# Side-chain requirements of a minibinder against an Enterococcus Mga-domain protein

The target is an Mga helix-turn-helix domain-containing protein from Enterococcus, possibly one domain of the full protein. Its binding site is largely helical, with several loop residues, and mixes charged, polar and hydrophobic surface.

Target sequence: MYELLLEKEARLFFGLVQTLAQKNGQSLAQLTEGLAASAHQILLSIHRWRVKGQHLQVGVDVVKDNGRLYVLKSENFDQRTLFAQLLQNSIAVDFLWLLWHNPSFGIGELAQATFHSPQTIRRLLRGVLPLLSQYDLQLTLQKRPVIQGAEAQLRFFYLHLTFLQEGIWGGEEPKHALDQVSRLGAERRKQGSLIEGDWFDHQWIEATLGLGEYVVNERGFRFLWHQLSGLEPVWVSGQLDQALRRFFDYESIFLPYERELSGALYRILLMALLFKGDLSLALTKEKVSINVSVNRLERLFQEYLPQYDQLKALHPELGACYGMILQEFRQMLSPLKRAGSC

Starting minibinder, 94 residues: SDEEDLKIFFKDLRRRFTRPFIYYIFNAESPIDEEAIEKFARDFLRENENFLNFYAKFLEKKTGTSEGAREKAFEILLPILKSWANRLVGIFLR

Initially, binder helix 1 runs from target H47 and R48, past Q88 and D94, to H101 and F105. Helix 3 meets target V51 and K52, while helix 4 lies against target L98, F105, E109, Q112, A113 and F115.

All structures are modelled, and all effects on binding are predicted from them rather than measured. Each design is made from, and compared with, the best design so far, called the parent.

## 1. Y23H+R87H

Predicted binding improves after Y23H+R87H. On binder helix 1, Y23 rests against target H101, whereas H23 only grazes H101 and Q180. On helix 4, H87 preserves the arginine's hydrogen bond to the target Q112 backbone and its packing with F115, so neither contact seems to need a long cation. Binder D12 also gains a hydrogen bond to target N89. Neither mutation can be credited alone, and both are carried forward.

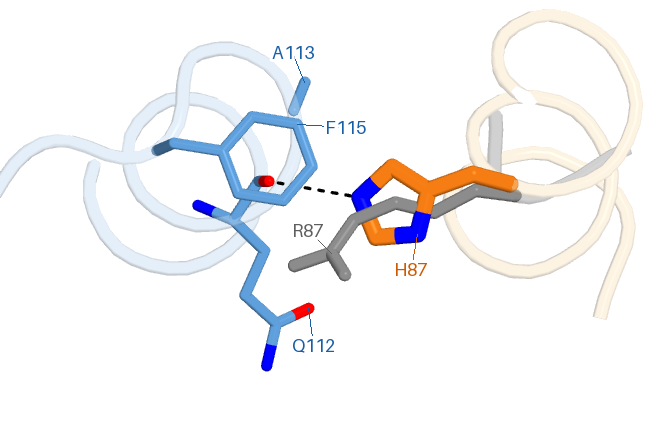
R87H beside target Q112, A113 and F115, with the old side chain gray, the new one orange and target residues blue. In every panel, a dashed line is a polar contact in that particular model; the discussion ignores those that don't recur across predictions.

## 2. R14W

Carrying R14W, the binder is predicted to bind far worse than the parent. R14, on helix 1, lies against target F115, and the tryptophan design cannot be placed reliably on the target. Although aromatic rings often pair well, a rigid indole may not fit where a flexible arginine does.

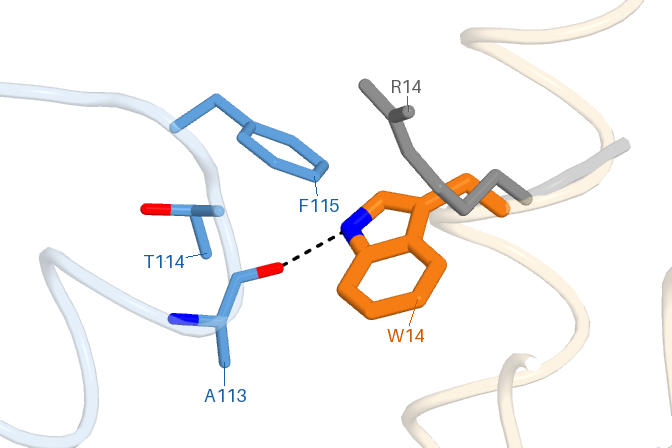
R14W beside target A113, T114 and F115.

## 3. N27D+L88A

The model marks N27D+L88A as probably a much worse binder. In the parent, N27 on helix 1 only brushes target H101, while L88 on helix 4 covers target A113. No dependable complex emerges. Lost hydrophobic coverage is a plausible cause, but so is the added negative charge.

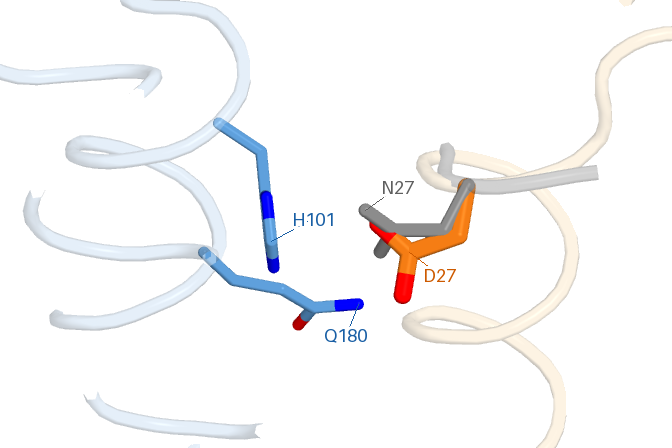
N27D, laid onto the parent's pose, near target H101 and Q180.

## 4. D5V+H87M

As a variant of the parent, D5V+H87M is predicted to be a far weaker binder. D5, on helix 1, hydrogen-bonds to target H47, and binder H87 to the backbone of target Q112. Nonpolar replacements would be expected to forfeit both bonds, although the design's placement is too uncertain to show this.

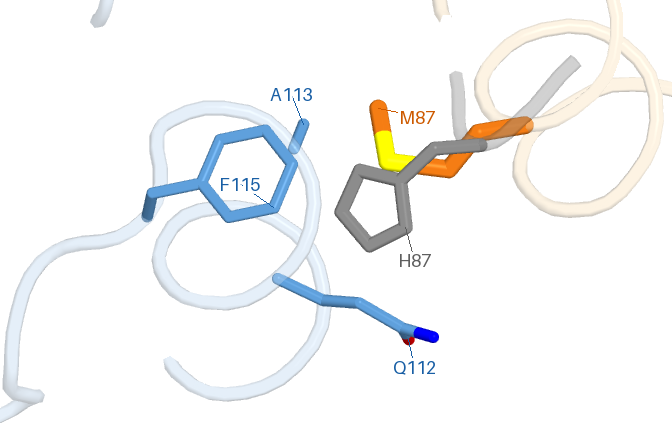
H87M beside target Q112, A113 and F115.

## 5. R15Y+N50R

Under R15Y+N50R, computed affinity goes down. R15, on helix 1, forms a salt bridge with target E7 and touches target I91; N50, on helix 3, hydrogen-bonds to the target K52 backbone. The new arrangement is unresolved. Tyrosine cannot supply the salt bridge, and arginine may be too long for the backbone bond, so either could contribute.

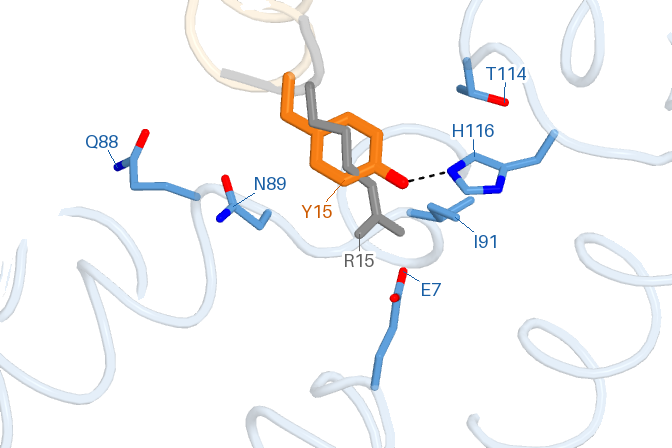
R15Y among target E7, N89, I91 and H116.

## 6. F26Y

Predicted binding deteriorates sharply after F26Y. The parent's F26, on helix 1, nestles among target L98, H101, N102 and F105. Adding a single hydroxyl leaves no convincing bound structure, which suggests that this patch lacks either the room or a hydrogen-bonding partner for it.

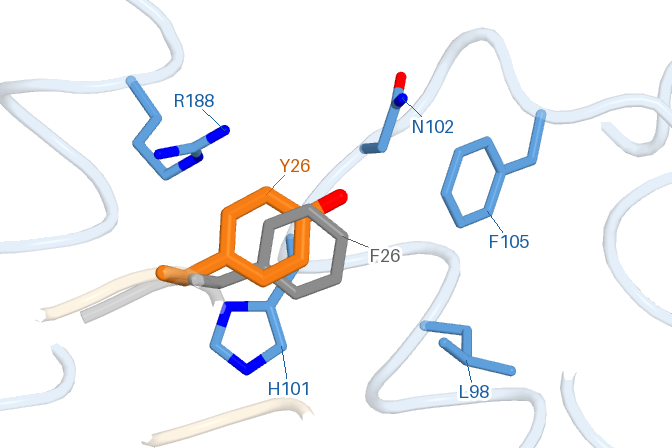
F26Y among target L98, H101, N102, F105 and R188.

## 7. F26Y+F54G

With F26Y+F54G, the binder is expected to bind far worse than the parent. Besides adding the same hydroxyl, this design removes the helix 3 ring that contacts target V51, and glycine may loosen that helix. Its binding mode is uncertain. Because F26Y is already damaging alone, the result says little about binder position 54.

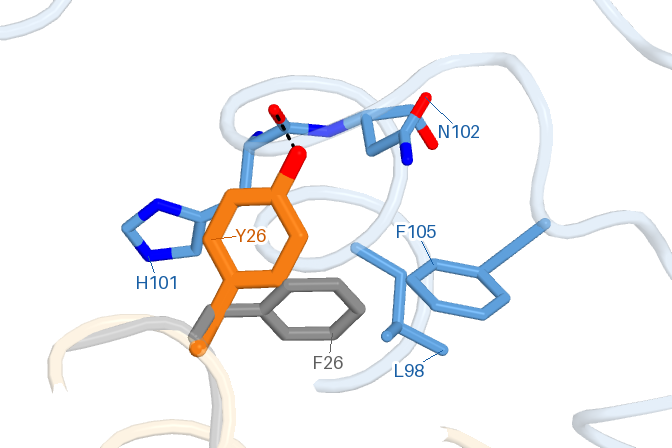
F26Y in the double mutant, with target L98, H101, N102 and F105.

## 8. F92L

F92L is, by computation, probably a much poorer binder. F92 reaches from helix 4 to target L98, F105, E109 and A113, sharing a patch with binder F26. The leucine design finds no well-defined position. Hydrophobicity alone therefore seems insufficient, and the ring's reach or flat face probably matters.

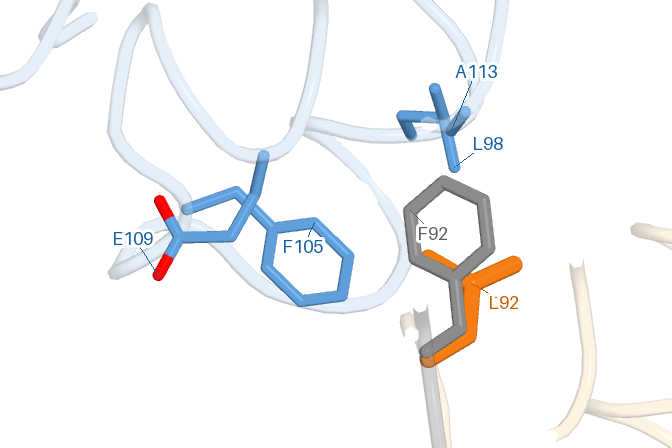
F92L among target L98, F105, E109 and A113.

## 9. R16N+I91R

Relative to the parent, R16N+I91R is a far weaker binder in the model. R16, on helix 1, hydrogen-bonds to target Q88 and lies along Q88 and N89. Binder I91, on helix 4, contacts target E109, Q112 and A113. Asparagine may be too short, and arginine may pack poorly despite the nearby glutamate, but no trustworthy structure supports either explanation.

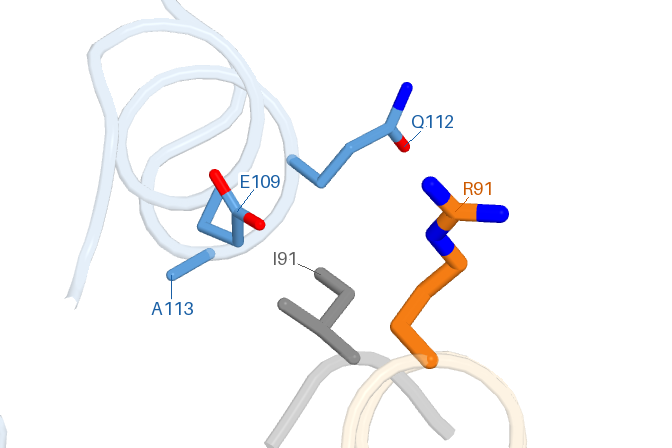
Binder I91R beside target E109, Q112 and A113.

## 10. H23K+H87N

Under H23K+H87N, predicted affinity falls steeply. Binder H23 has only marginal contact with target H101 and Q180, while H87 engages the target Q112 backbone and F115. The design has no reliable docking arrangement. Asparagine can donate a hydrogen bond but may lack histidine's reach and packing surface; the lysine's charge could also be responsible.

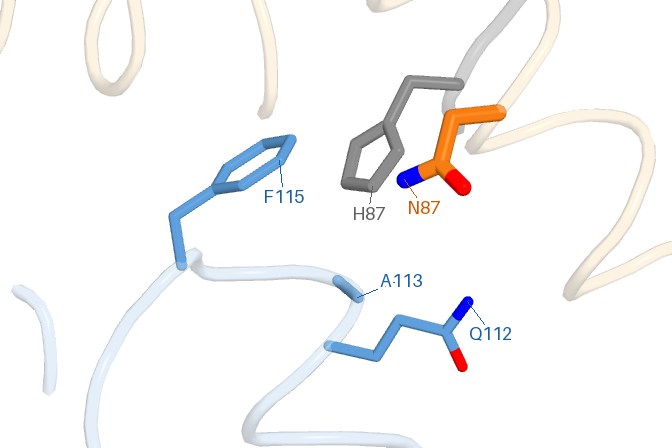
H87N beside target Q112, A113 and F115.

## 11. L88R

Modelled binding worsens greatly after L88R. The mutation replaces the helix 4 leucine that covers target A113, and no credible complex results. An alanine methyl offers nothing to compensate a partly buried charge, so a long, charged side chain is probably ill suited here.

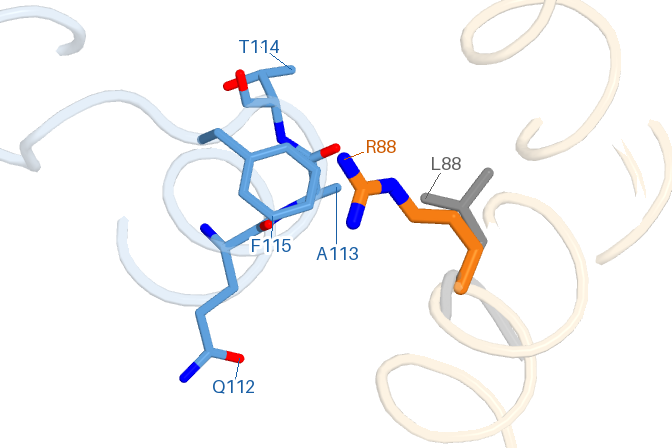
L88R, laid onto the parent's pose, near target Q112, A113, T114 and F115.

## 12. I22M+S83K

Carrying I22M+S83K, the binder is predicted to bind better than the parent. Neither I22 on helix 1 nor S83 on helix 4 contacts the target consistently. Afterwards, M22 just reaches target D94, K83 still has no stable partner, and binder F26 loses its packing with target N102. These contacts do not explain the gain. Both mutations enter the new parent.

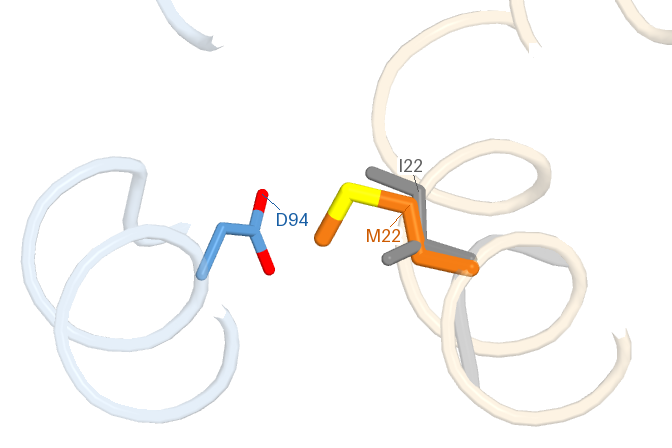
I22M near target D94.

## 13. R19L+F54M

The prediction for R19L+F54M is a probably much worse binder. R19, on helix 1, hydrogen-bonds to the backbone of target L87, Q88 and S90, lies against Q88, V93 and D94, and forms a salt bridge with D94. Leucine can make none of these polar interactions, which may explain why the design cannot be positioned with confidence. The simultaneous change beside target V51 prevents firm attribution.

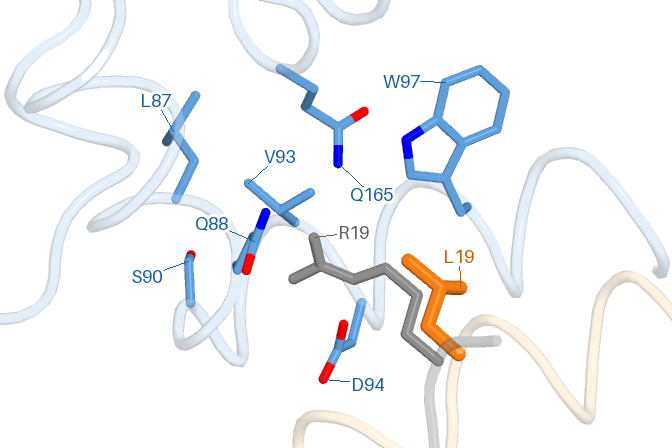
R19L among target L87, Q88, S90, V93 and D94.

## 14. F54L

As a variant of the parent, F54L is predicted to be a far stronger binder. On helix 3, F54 contacts target V51, whereas L54 settles against target K52 and G53. On helix 1, binder D5 and I8 now reach target V51, and I8 also meets K52, although binder D12 loses its salt bridge to that lysine. The smaller side chain may let helix 1 seat more closely, outweighing the lost charge pair. F54L is carried forward.

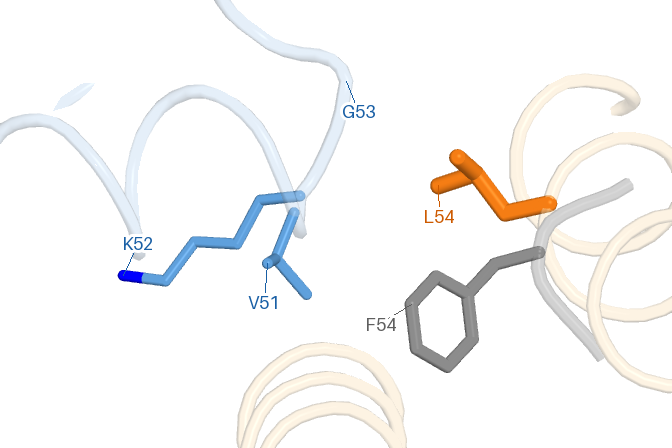
F54L beside target V51, K52 and G53.

## 15. R19E+F92W

Under R19E+F92W, expected affinity drops sharply. Glutamate puts a negative charge where binder R19 pairs with target D94, and it cannot donate hydrogen bonds to the nearby backbone. Tryptophan may also crowd the space that binder F92 fills between target L98, F105, E109 and A113. The bound geometry is uncertain, and the two effects cannot be separated.

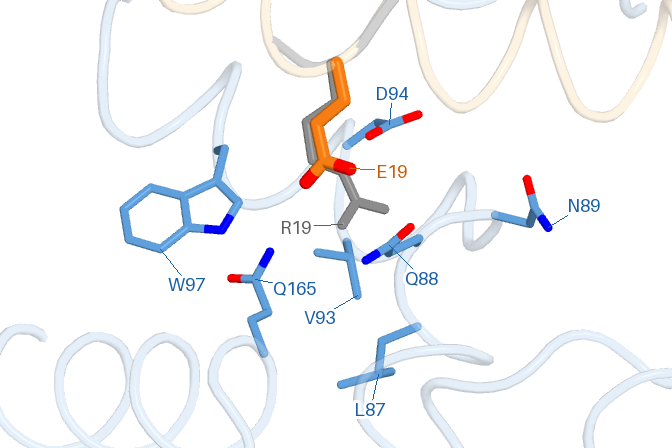
R19E, laid onto the parent's pose, among target L87, Q88, V93 and D94.

## 16. R19H+N50G

Predicted binding deteriorates severely after R19H+N50G. Histidine is shorter than arginine and mostly neutral, so it is unlikely to bridge target D94 and the neighbouring backbone. Binder N50, which in this parent rests against target Q57, loses its side chain, possibly destabilizing helix 3. Either mutation could account for the lack of a settled complex.

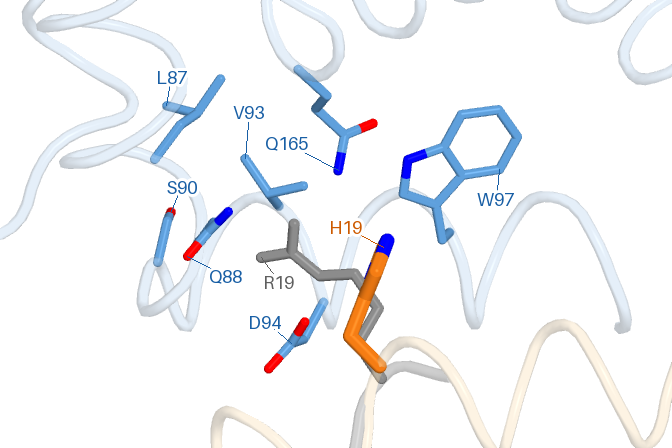
R19H among target L87, Q88, S90, V93 and D94.

## The resulting design and the target's preferences

The best design is Y23H+R87H+I22M+S83K+F54L. It has a confidently modelled interface and is predicted to bind far better than the starting binder.

Final sequence: SDEEDLKIFFKDLRRRFTRPFMHYIFNAESPIDEEAIEKFARDFLRENENFLNLYAKFLEKKTGTSEGAREKAFEILLPILKKWANHLVGIFLR

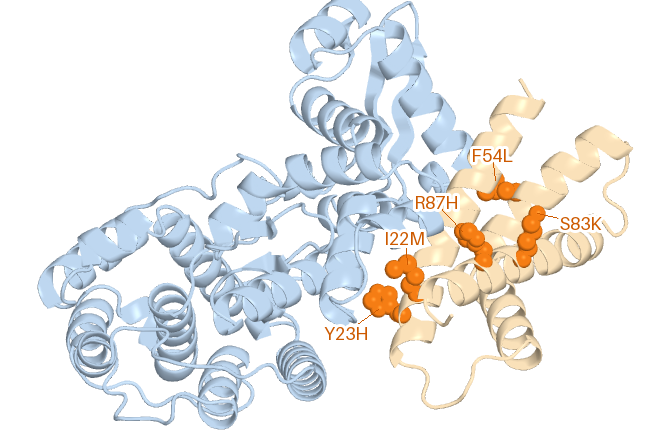
The final complex, with the target pale blue, the binder pale orange and side chains that differ from the start as orange spheres.

The predictions favor a polar centre flanked by closely fitted hydrophobic contacts. At the centre, binder R15 pairs with target E7, R16 hydrogen-bonds to target Q88, and R19 links target D94 to the nearby backbone. Every design replacing one of these arginines fares worse, though each carries a second mutation. Beside target F115, binder R14 is preferred to tryptophan.

On one flank, the predictions favor phenylalanine at binder positions 26 and 92, against target L98 and F105, and aliphatic residues at 88 and 91, over target A113. In the final model, binder M22 packs against target L98, H23 contacts target W97 and hydrogen-bonds to H101, and H87 bonds to the target Q112 backbone; each is supported only as part of a pair of mutations. On the other flank, leucine is favored over phenylalanine at binder position 54, with binder D5 and I8 covering target V51.

The changes to avoid, by these predictions, are removing the central arginines, placing a long charged side chain against target A113, and altering the two phenylalanines, even by mutations as conservative as F26Y or F92L.